Biochemist: The starting design is an 86-residue minibinder: SDDEEEFRRNFRILLKFLDAMEERLRRRLAEAESSGASSSEIARLREMIATIQMLKEMIRAYLENGKFDFDFAFFSFFSSSSSSSQ

Its target is a bacterial cupin type-2 domain-containing protein: MGAHIIGLEDRPNLEEKIERVGGRGNSAAHKTTRFLGPEGQDFVNPLKPPYAYFIERPKGDVTPDHSHDANRLEFVVEGQIEWREQGHEPVIYGRGTLTYVKAGTVYGYTVLEDARILIVFEESPGMNYR

How does it sit?

Structural biologist: Its first helix lies across the target's strand residues Leu73, Phe75, Val77 and Leu98, with further contacts from the second helix and following loop. All structures and binding effects here are computed and would need experimental confirmation. Residues are the binder's unless I say target.

Biochemist: First-helix Phe7 touches target Phe75, Val77, Arg95 and Gly96. Is binding preserved, improved or reduced with alanine in its place?

Structural biologist: Greatly reduced, in the prediction. No reliable pose emerges; a methyl group probably cannot fill the ring's space.

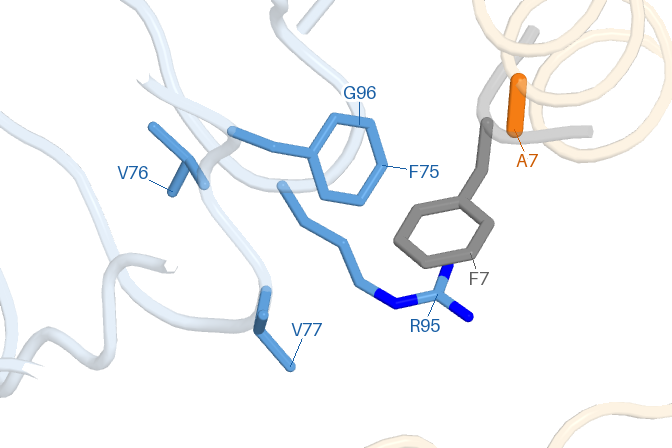
Alanine (orange) in place of Phe7 (gray), near target Phe75, Val77 and Arg95 (blue). Throughout, dashed lines are the polar contacts of just the one model drawn; the text goes by what most predictions agree on, which may be fewer bonds.

Biochemist: Does isoleucine in place of Phe7 make a poorer binder?

Structural biologist: Yes, a far poorer one is predicted, again without a dependable pose. Hydrophobicity alone seems insufficient.

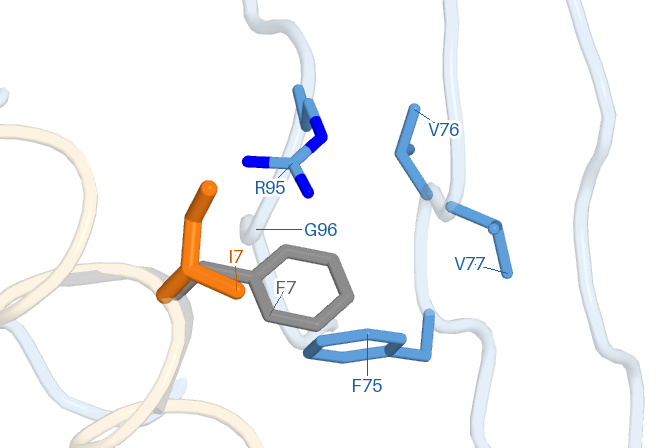
Isoleucine in place of Phe7, overlaid on the earlier pose near target Phe75 and Val77.

Biochemist: Phe11 touches target Phe75, and loop Phe77 meets target Leu36 and Pro50. For tighter binding, is it worth synthesizing lysine in place of Phe7, isoleucine in place of Phe11 and alanine in place of Phe77?

Structural biologist: No, expect much weaker binding. Its placement is uncertain, and losing any of those rings could contribute.

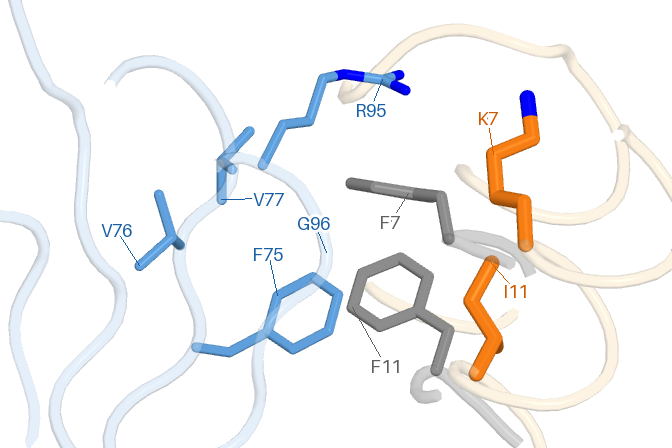
Lysine and isoleucine in place of Phe7 and Phe11, overlaid on the earlier pose near target Phe75.

Biochemist: Asn10 hydrogen-bonds to target Gly96's backbone; in the loop, Phe74 touches target Arg34 and Ser79 has no steady partner. Estimate the effect of tyrosine, tryptophan and arginine in their respective places.

Structural biologist: They likely impair binding severely. With no trustworthy pose to explain why, the starting design stays.

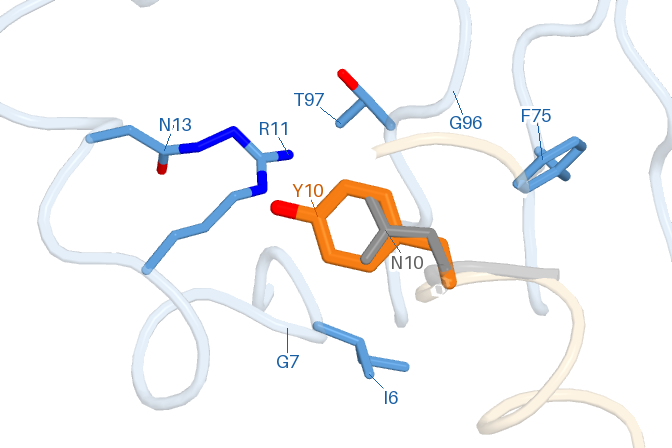
Tyrosine in place of Asn10, overlaid on the earlier pose near target Gly96.

Biochemist: Leu14 touches target Phe75 and Leu98, Met21 grazes target Leu73, Val120 and Glu122, and loop Phe68 meets target Val77. Is binding better or worse with methionine, phenylalanine and tryptophan, respectively?

Structural biologist: Far better, by prediction, making this the current lead. In a shifted pose, Met14 adds target Leu73 and Leu118, Phe21 rests against target Glu122, and Trp68 adds target Phe54. Fuller packing may explain it, though no substitution is isolated.

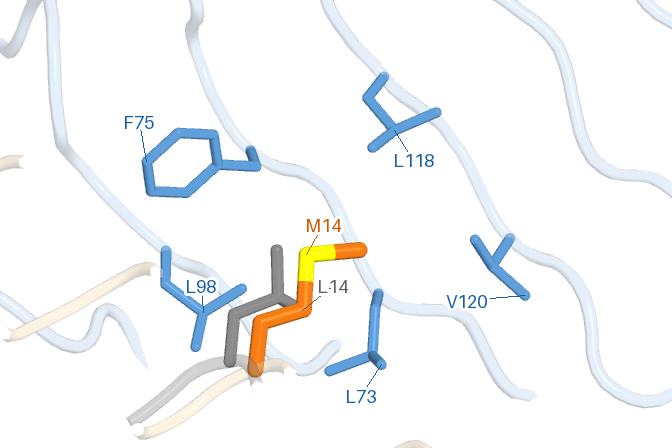
Methionine in place of Leu14, near target Leu73, Phe75, Leu98 and Leu118.

Biochemist: First-helix Arg24 forms a salt bridge with target Glu122. Is binding preserved with tyrosine in its place?

Structural biologist: No, predicted binding falls sharply, with no convincing pose. Losing the charge pair is a plausible cause.

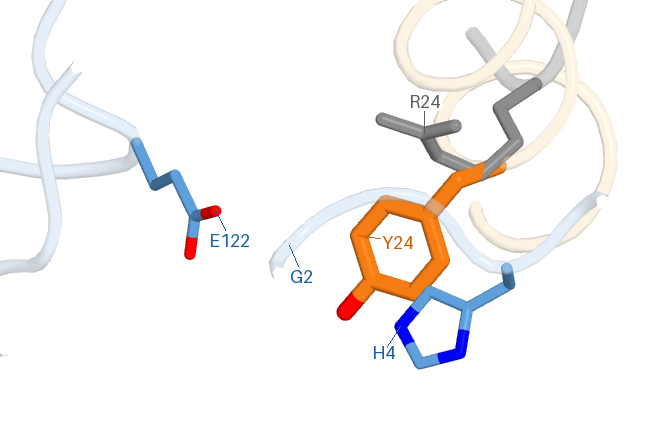
Tyrosine in place of Arg24, near target Glu122.

Biochemist: Does leucine in place of Phe11, against target Phe75, make a poorer binder?

Structural biologist: No, a better one is predicted, and it becomes the current lead. Leu11 keeps that contact as the pose shifts; perhaps a smaller side chain lets the helix settle.

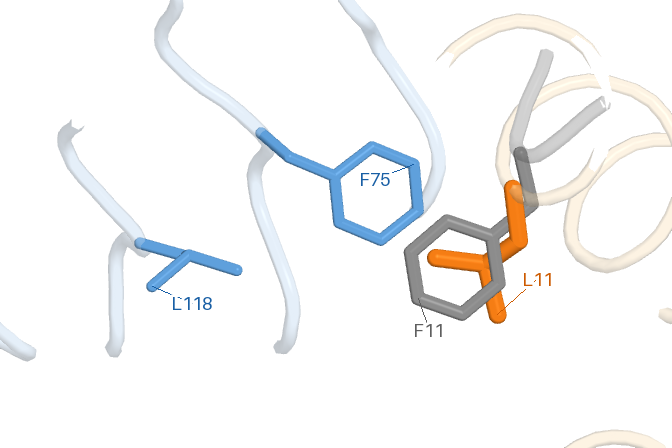
Leucine in place of Phe11, near target Phe75 and Leu118.

Biochemist: Leu25 has no steady partner, while Arg28 pairs with target Glu123. Is glutamine in place of Leu25 worth making, with lysine in place of Arg28 and alanine in place of Phe7?

Structural biologist: No, computed binding is far worse. Lys28 keeps the bridge and Gln25 hydrogen-bonds to target Glu122's backbone, but Ala7 only grazes its site, echoing the earlier alanine result.

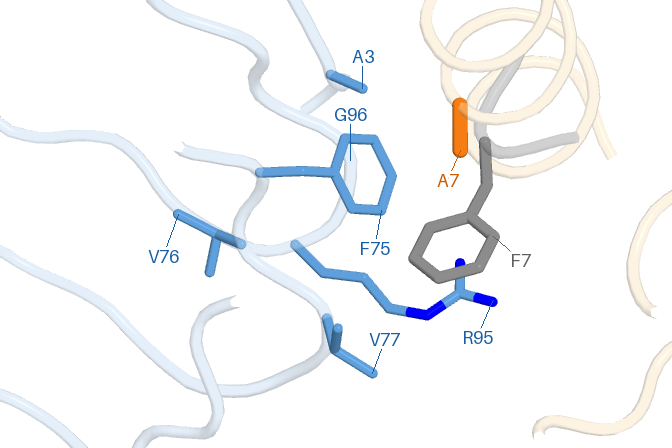
Alanine in place of Phe7, near target Phe75 and Gly96.

Biochemist: Second-helix Glu47 touches target Pro49 and Pro50. What is your estimate for aspartate in its place?

Structural biologist: It is expected to impair binding. Asp47 meets target Pro38 instead, and Arg44 loses its bridge to target Glu123, possibly because the binder shifts.

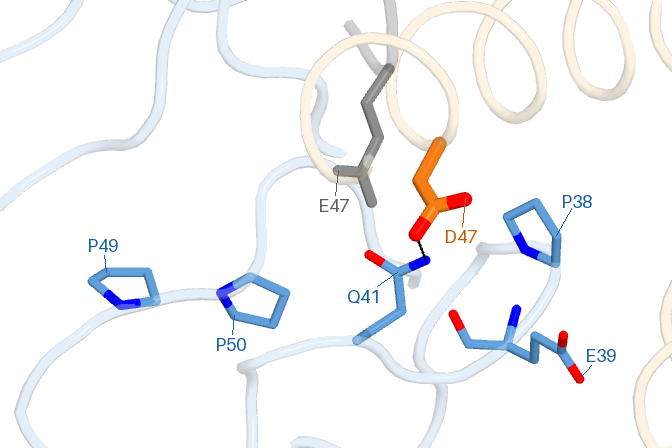
Aspartate in place of Glu47, near target Pro38, Pro49 and Pro50.

Biochemist: First-helix Phe17 touches target Ile6, Pro12, Leu14 and Leu73; Trp68 and Phe70 meet target Val77 and Phe54, respectively. Better or worse with glutamate, arginine, phenylalanine and isoleucine in place of Phe17, Glu47, Trp68 and Phe70?

Structural biologist: Worse; modelled binding drops. Phe68 retains its contact, but Glu17 keeps only target Leu73, Arg47 scarcely reaches the prolines and Ile70 disengages. Lost packing probably contributes.

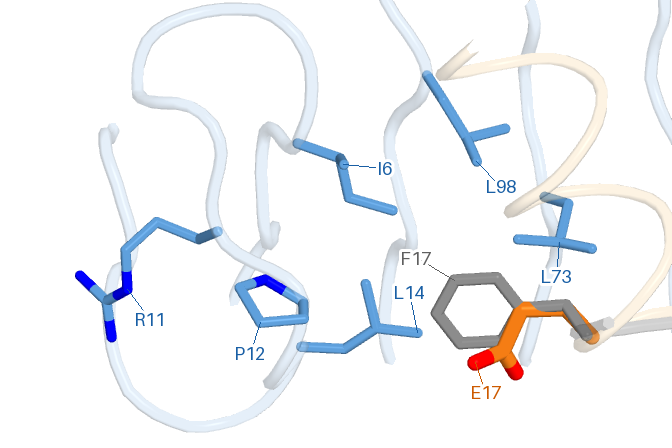
Glutamate in place of Phe17, near target Ile6, Pro12 and Leu73.

Biochemist: Does methionine in place of Phe17 preserve, improve or reduce binding?

Structural biologist: It reduces predicted binding. Met17 reaches target Ile6, Leu73 and Tyr100, but a flexible chain may cover this patch less well than a ring.

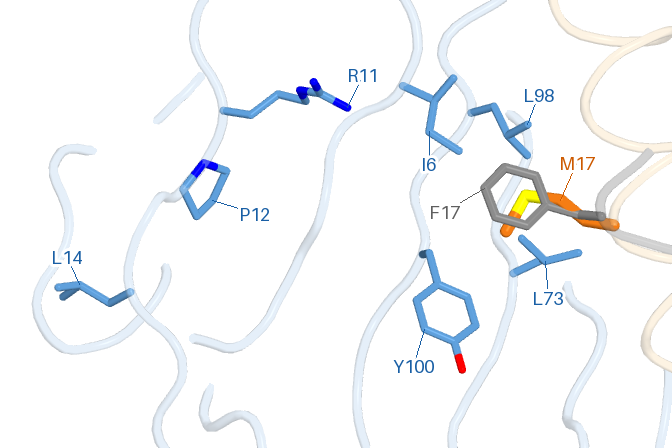
Methionine in place of Phe17, near target Ile6, Leu73 and Tyr100.

Biochemist: Does glutamine in place of Asn10, target Gly96's partner, make a poorer binder?

Structural biologist: Yes, as modelled. Gln10 touches target Phe75 and Gly96 but loses the backbone hydrogen bond, perhaps because its amide extends too far.

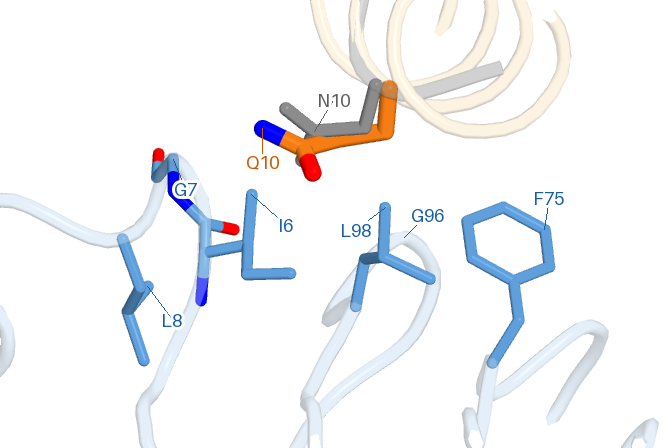
Glutamine in place of Asn10, near target Phe75 and Gly96.

Biochemist: Second-helix Ile52 grazes target Val120; loop Ser76 has no steady partner. Is a variant with histidine, valine and alanine in place of Phe17, Ile52 and Ser76 worth synthesizing?

Structural biologist: No, it is predicted to bind worse. His17 keeps only target Leu73, and the others make no lasting contact. A polar ring may suit that patch poorly.

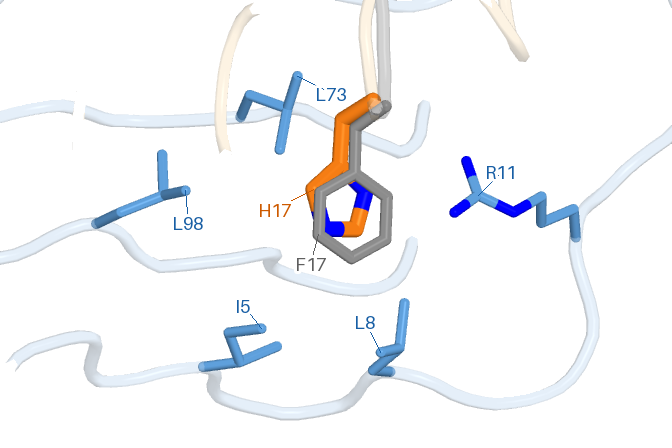
Histidine in place of Phe17 near target Leu73, with the old binder overlaid on the new pose.

Biochemist: Arg9 hydrogen-bonds to target Leu8's backbone. Estimate the effect of histidine, glutamate, proline and tryptophan in place of Arg9, Arg24, Ile52 and Phe70.

Structural biologist: Expect severely impaired binding. Trp70 adds target Val77, but the other three lose contact. Glu24 may repel target Glu122, and proline may disrupt the second helix.

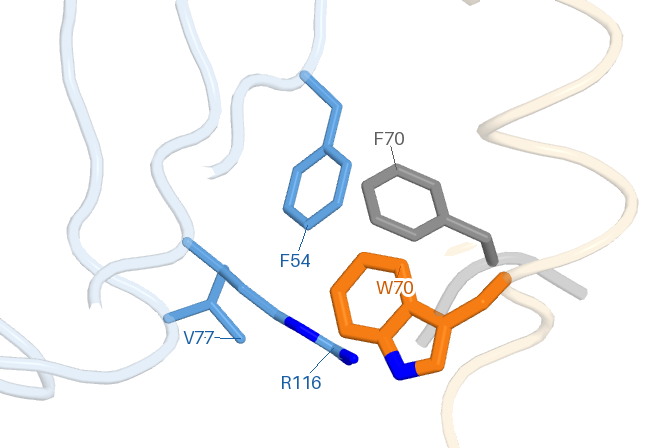
Tryptophan in place of Phe70 near target Phe54 and Val77, with the old binder overlaid on the new pose.

Biochemist: Lys16 and Ser79 lack steady partners. Before ordering histidine, asparagine and lysine in place of Phe7, Lys16 and Ser79, should I expect better or worse?

Structural biologist: Worse, by prediction. Asn16 stays free and Lys79 grazes target Glu39. His7 hydrogen-bonds to target Arg95 but loses target Val77, possibly a poor trade.

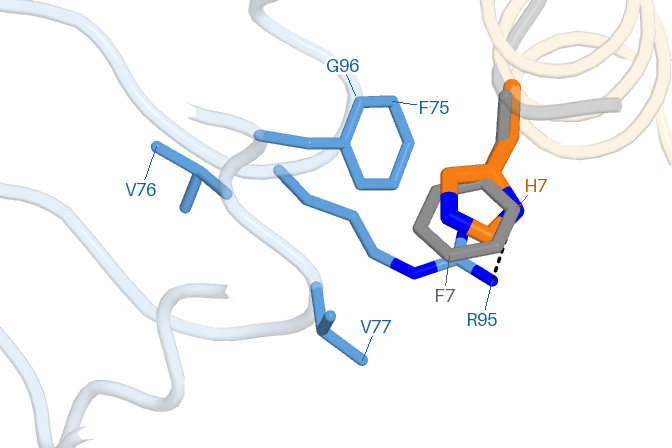
Histidine in place of Phe7, near target Val77 and Arg95.

Biochemist: The binder's own Phe75 also lacks steady contact. Is binding preserved with tyrosines in place of Lys16 and Glu47, leucine in place of Phe75 and alanine in place of Ser76?

Structural biologist: About preserved in the prediction, so the current lead stays. Only Tyr47 of these engages, touching target Pro38 and Tyr51 and hydrogen-bonding to target Gln41. Gains and losses across the interface may cancel.

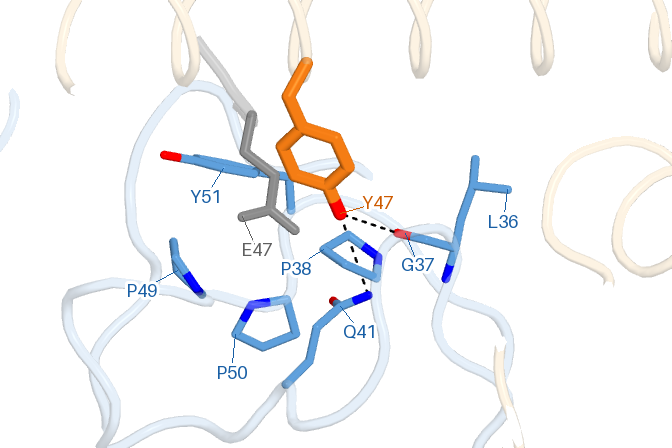
Tyrosine in place of Glu47, near target Pro38, Gln41 and Tyr51.

Biochemist: First-helix Glu6 touches target Leu8. Do phenylalanine, tyrosine, lysine and aspartate in place of Glu6, Arg28, Glu47 and Ser76 make a poorer binder?

Structural biologist: Yes, as computed. Phe6 reaches target Gly96 and Thr97, but the others hold no contact. Losing the bridges from Arg28 and Arg44 to target Glu123 may outweigh that packing.

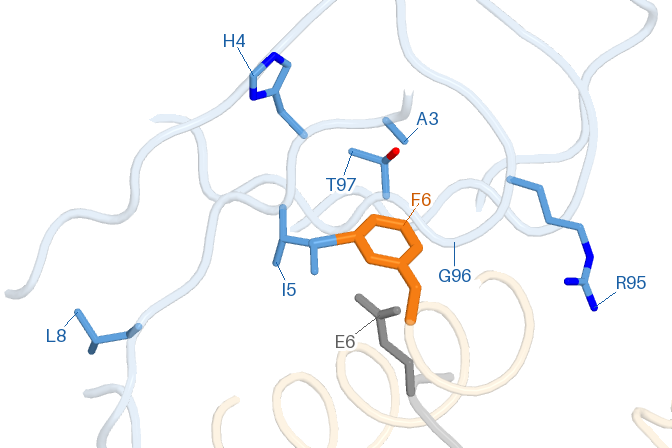
Phenylalanine in place of Glu6, near target Leu8, Gly96 and Thr97.

Biochemist: Asp2 and Asp3 lack steady partners; second-helix Leu55 touches target Leu118. Is a variant with serine, glutamate, phenylalanine and valine in place of Asp2, Asp3, Glu6 and Leu55 worth synthesizing?

Structural biologist: Likely yes; predicted binding improves, and it becomes the current lead. In a shifted pose, Ser2 stays free, Glu3 touches target Pro12, and Val55 meets target Phe35 and Val120. Phe6 spans target Asp10, Arg11, Pro12, Gly96 and Thr97. Broader packing may help, but the credit belongs to the set.

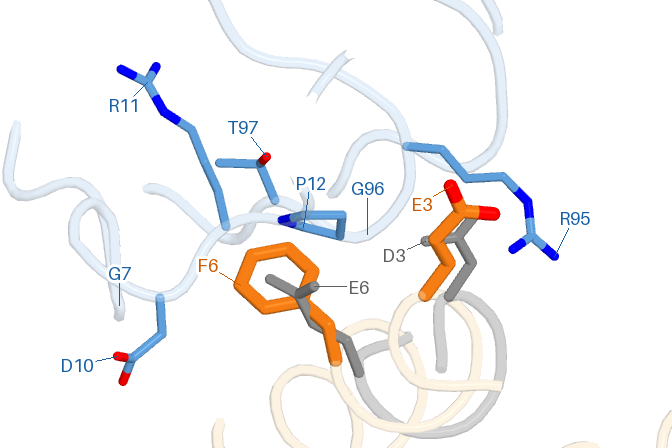
Phenylalanine and glutamate in place of Glu6 and Asp3, near target Arg11, Pro12 and Thr97.

Biochemist: Which design is best overall?

Structural biologist: That one, with a confidently modelled interface and far better predicted binding than the start: SSEEEFFRRNLRIMLKFLDAFEERLRRRLAEAESSGASSSEIARLREMIATIQMVKEMIRAYLENGKWDFDFAFFSFFSSSSSSSQ

It carries forward Met14, Phe21 and Trp68, then Leu11, then Ser2, Glu3, Phe6 and Val55.

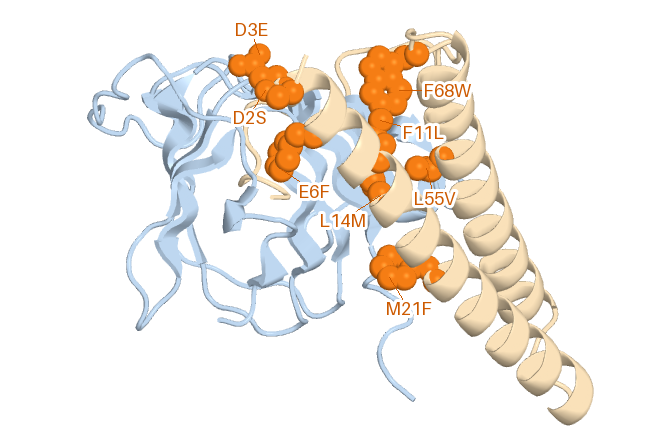
The final complex, with the target pale blue, the binder pale orange and substituted side chains as orange spheres.

Biochemist: What does this target want from a binder?

Structural biologist: The predictions favor a hydrophobic helix face over target Leu73, Phe75, Val77 and Leu98. Single substitutions support phenylalanine at positions 7 and 17, leucine at 11 and hydrogen-bonding asparagine at 10. Phe6, Met14, Phe21, Val55 and Trp68 supply packing, though their support comes only from combinations.

They also favor positive charges at 24 and probably 28, facing target Glu122 and Glu123, and glutamate over aspartate at 47. They argue against smaller or polar side chains at 7 and 17, a longer amide at 10, removing Arg24's charge and, less certainly, proline within the second helix.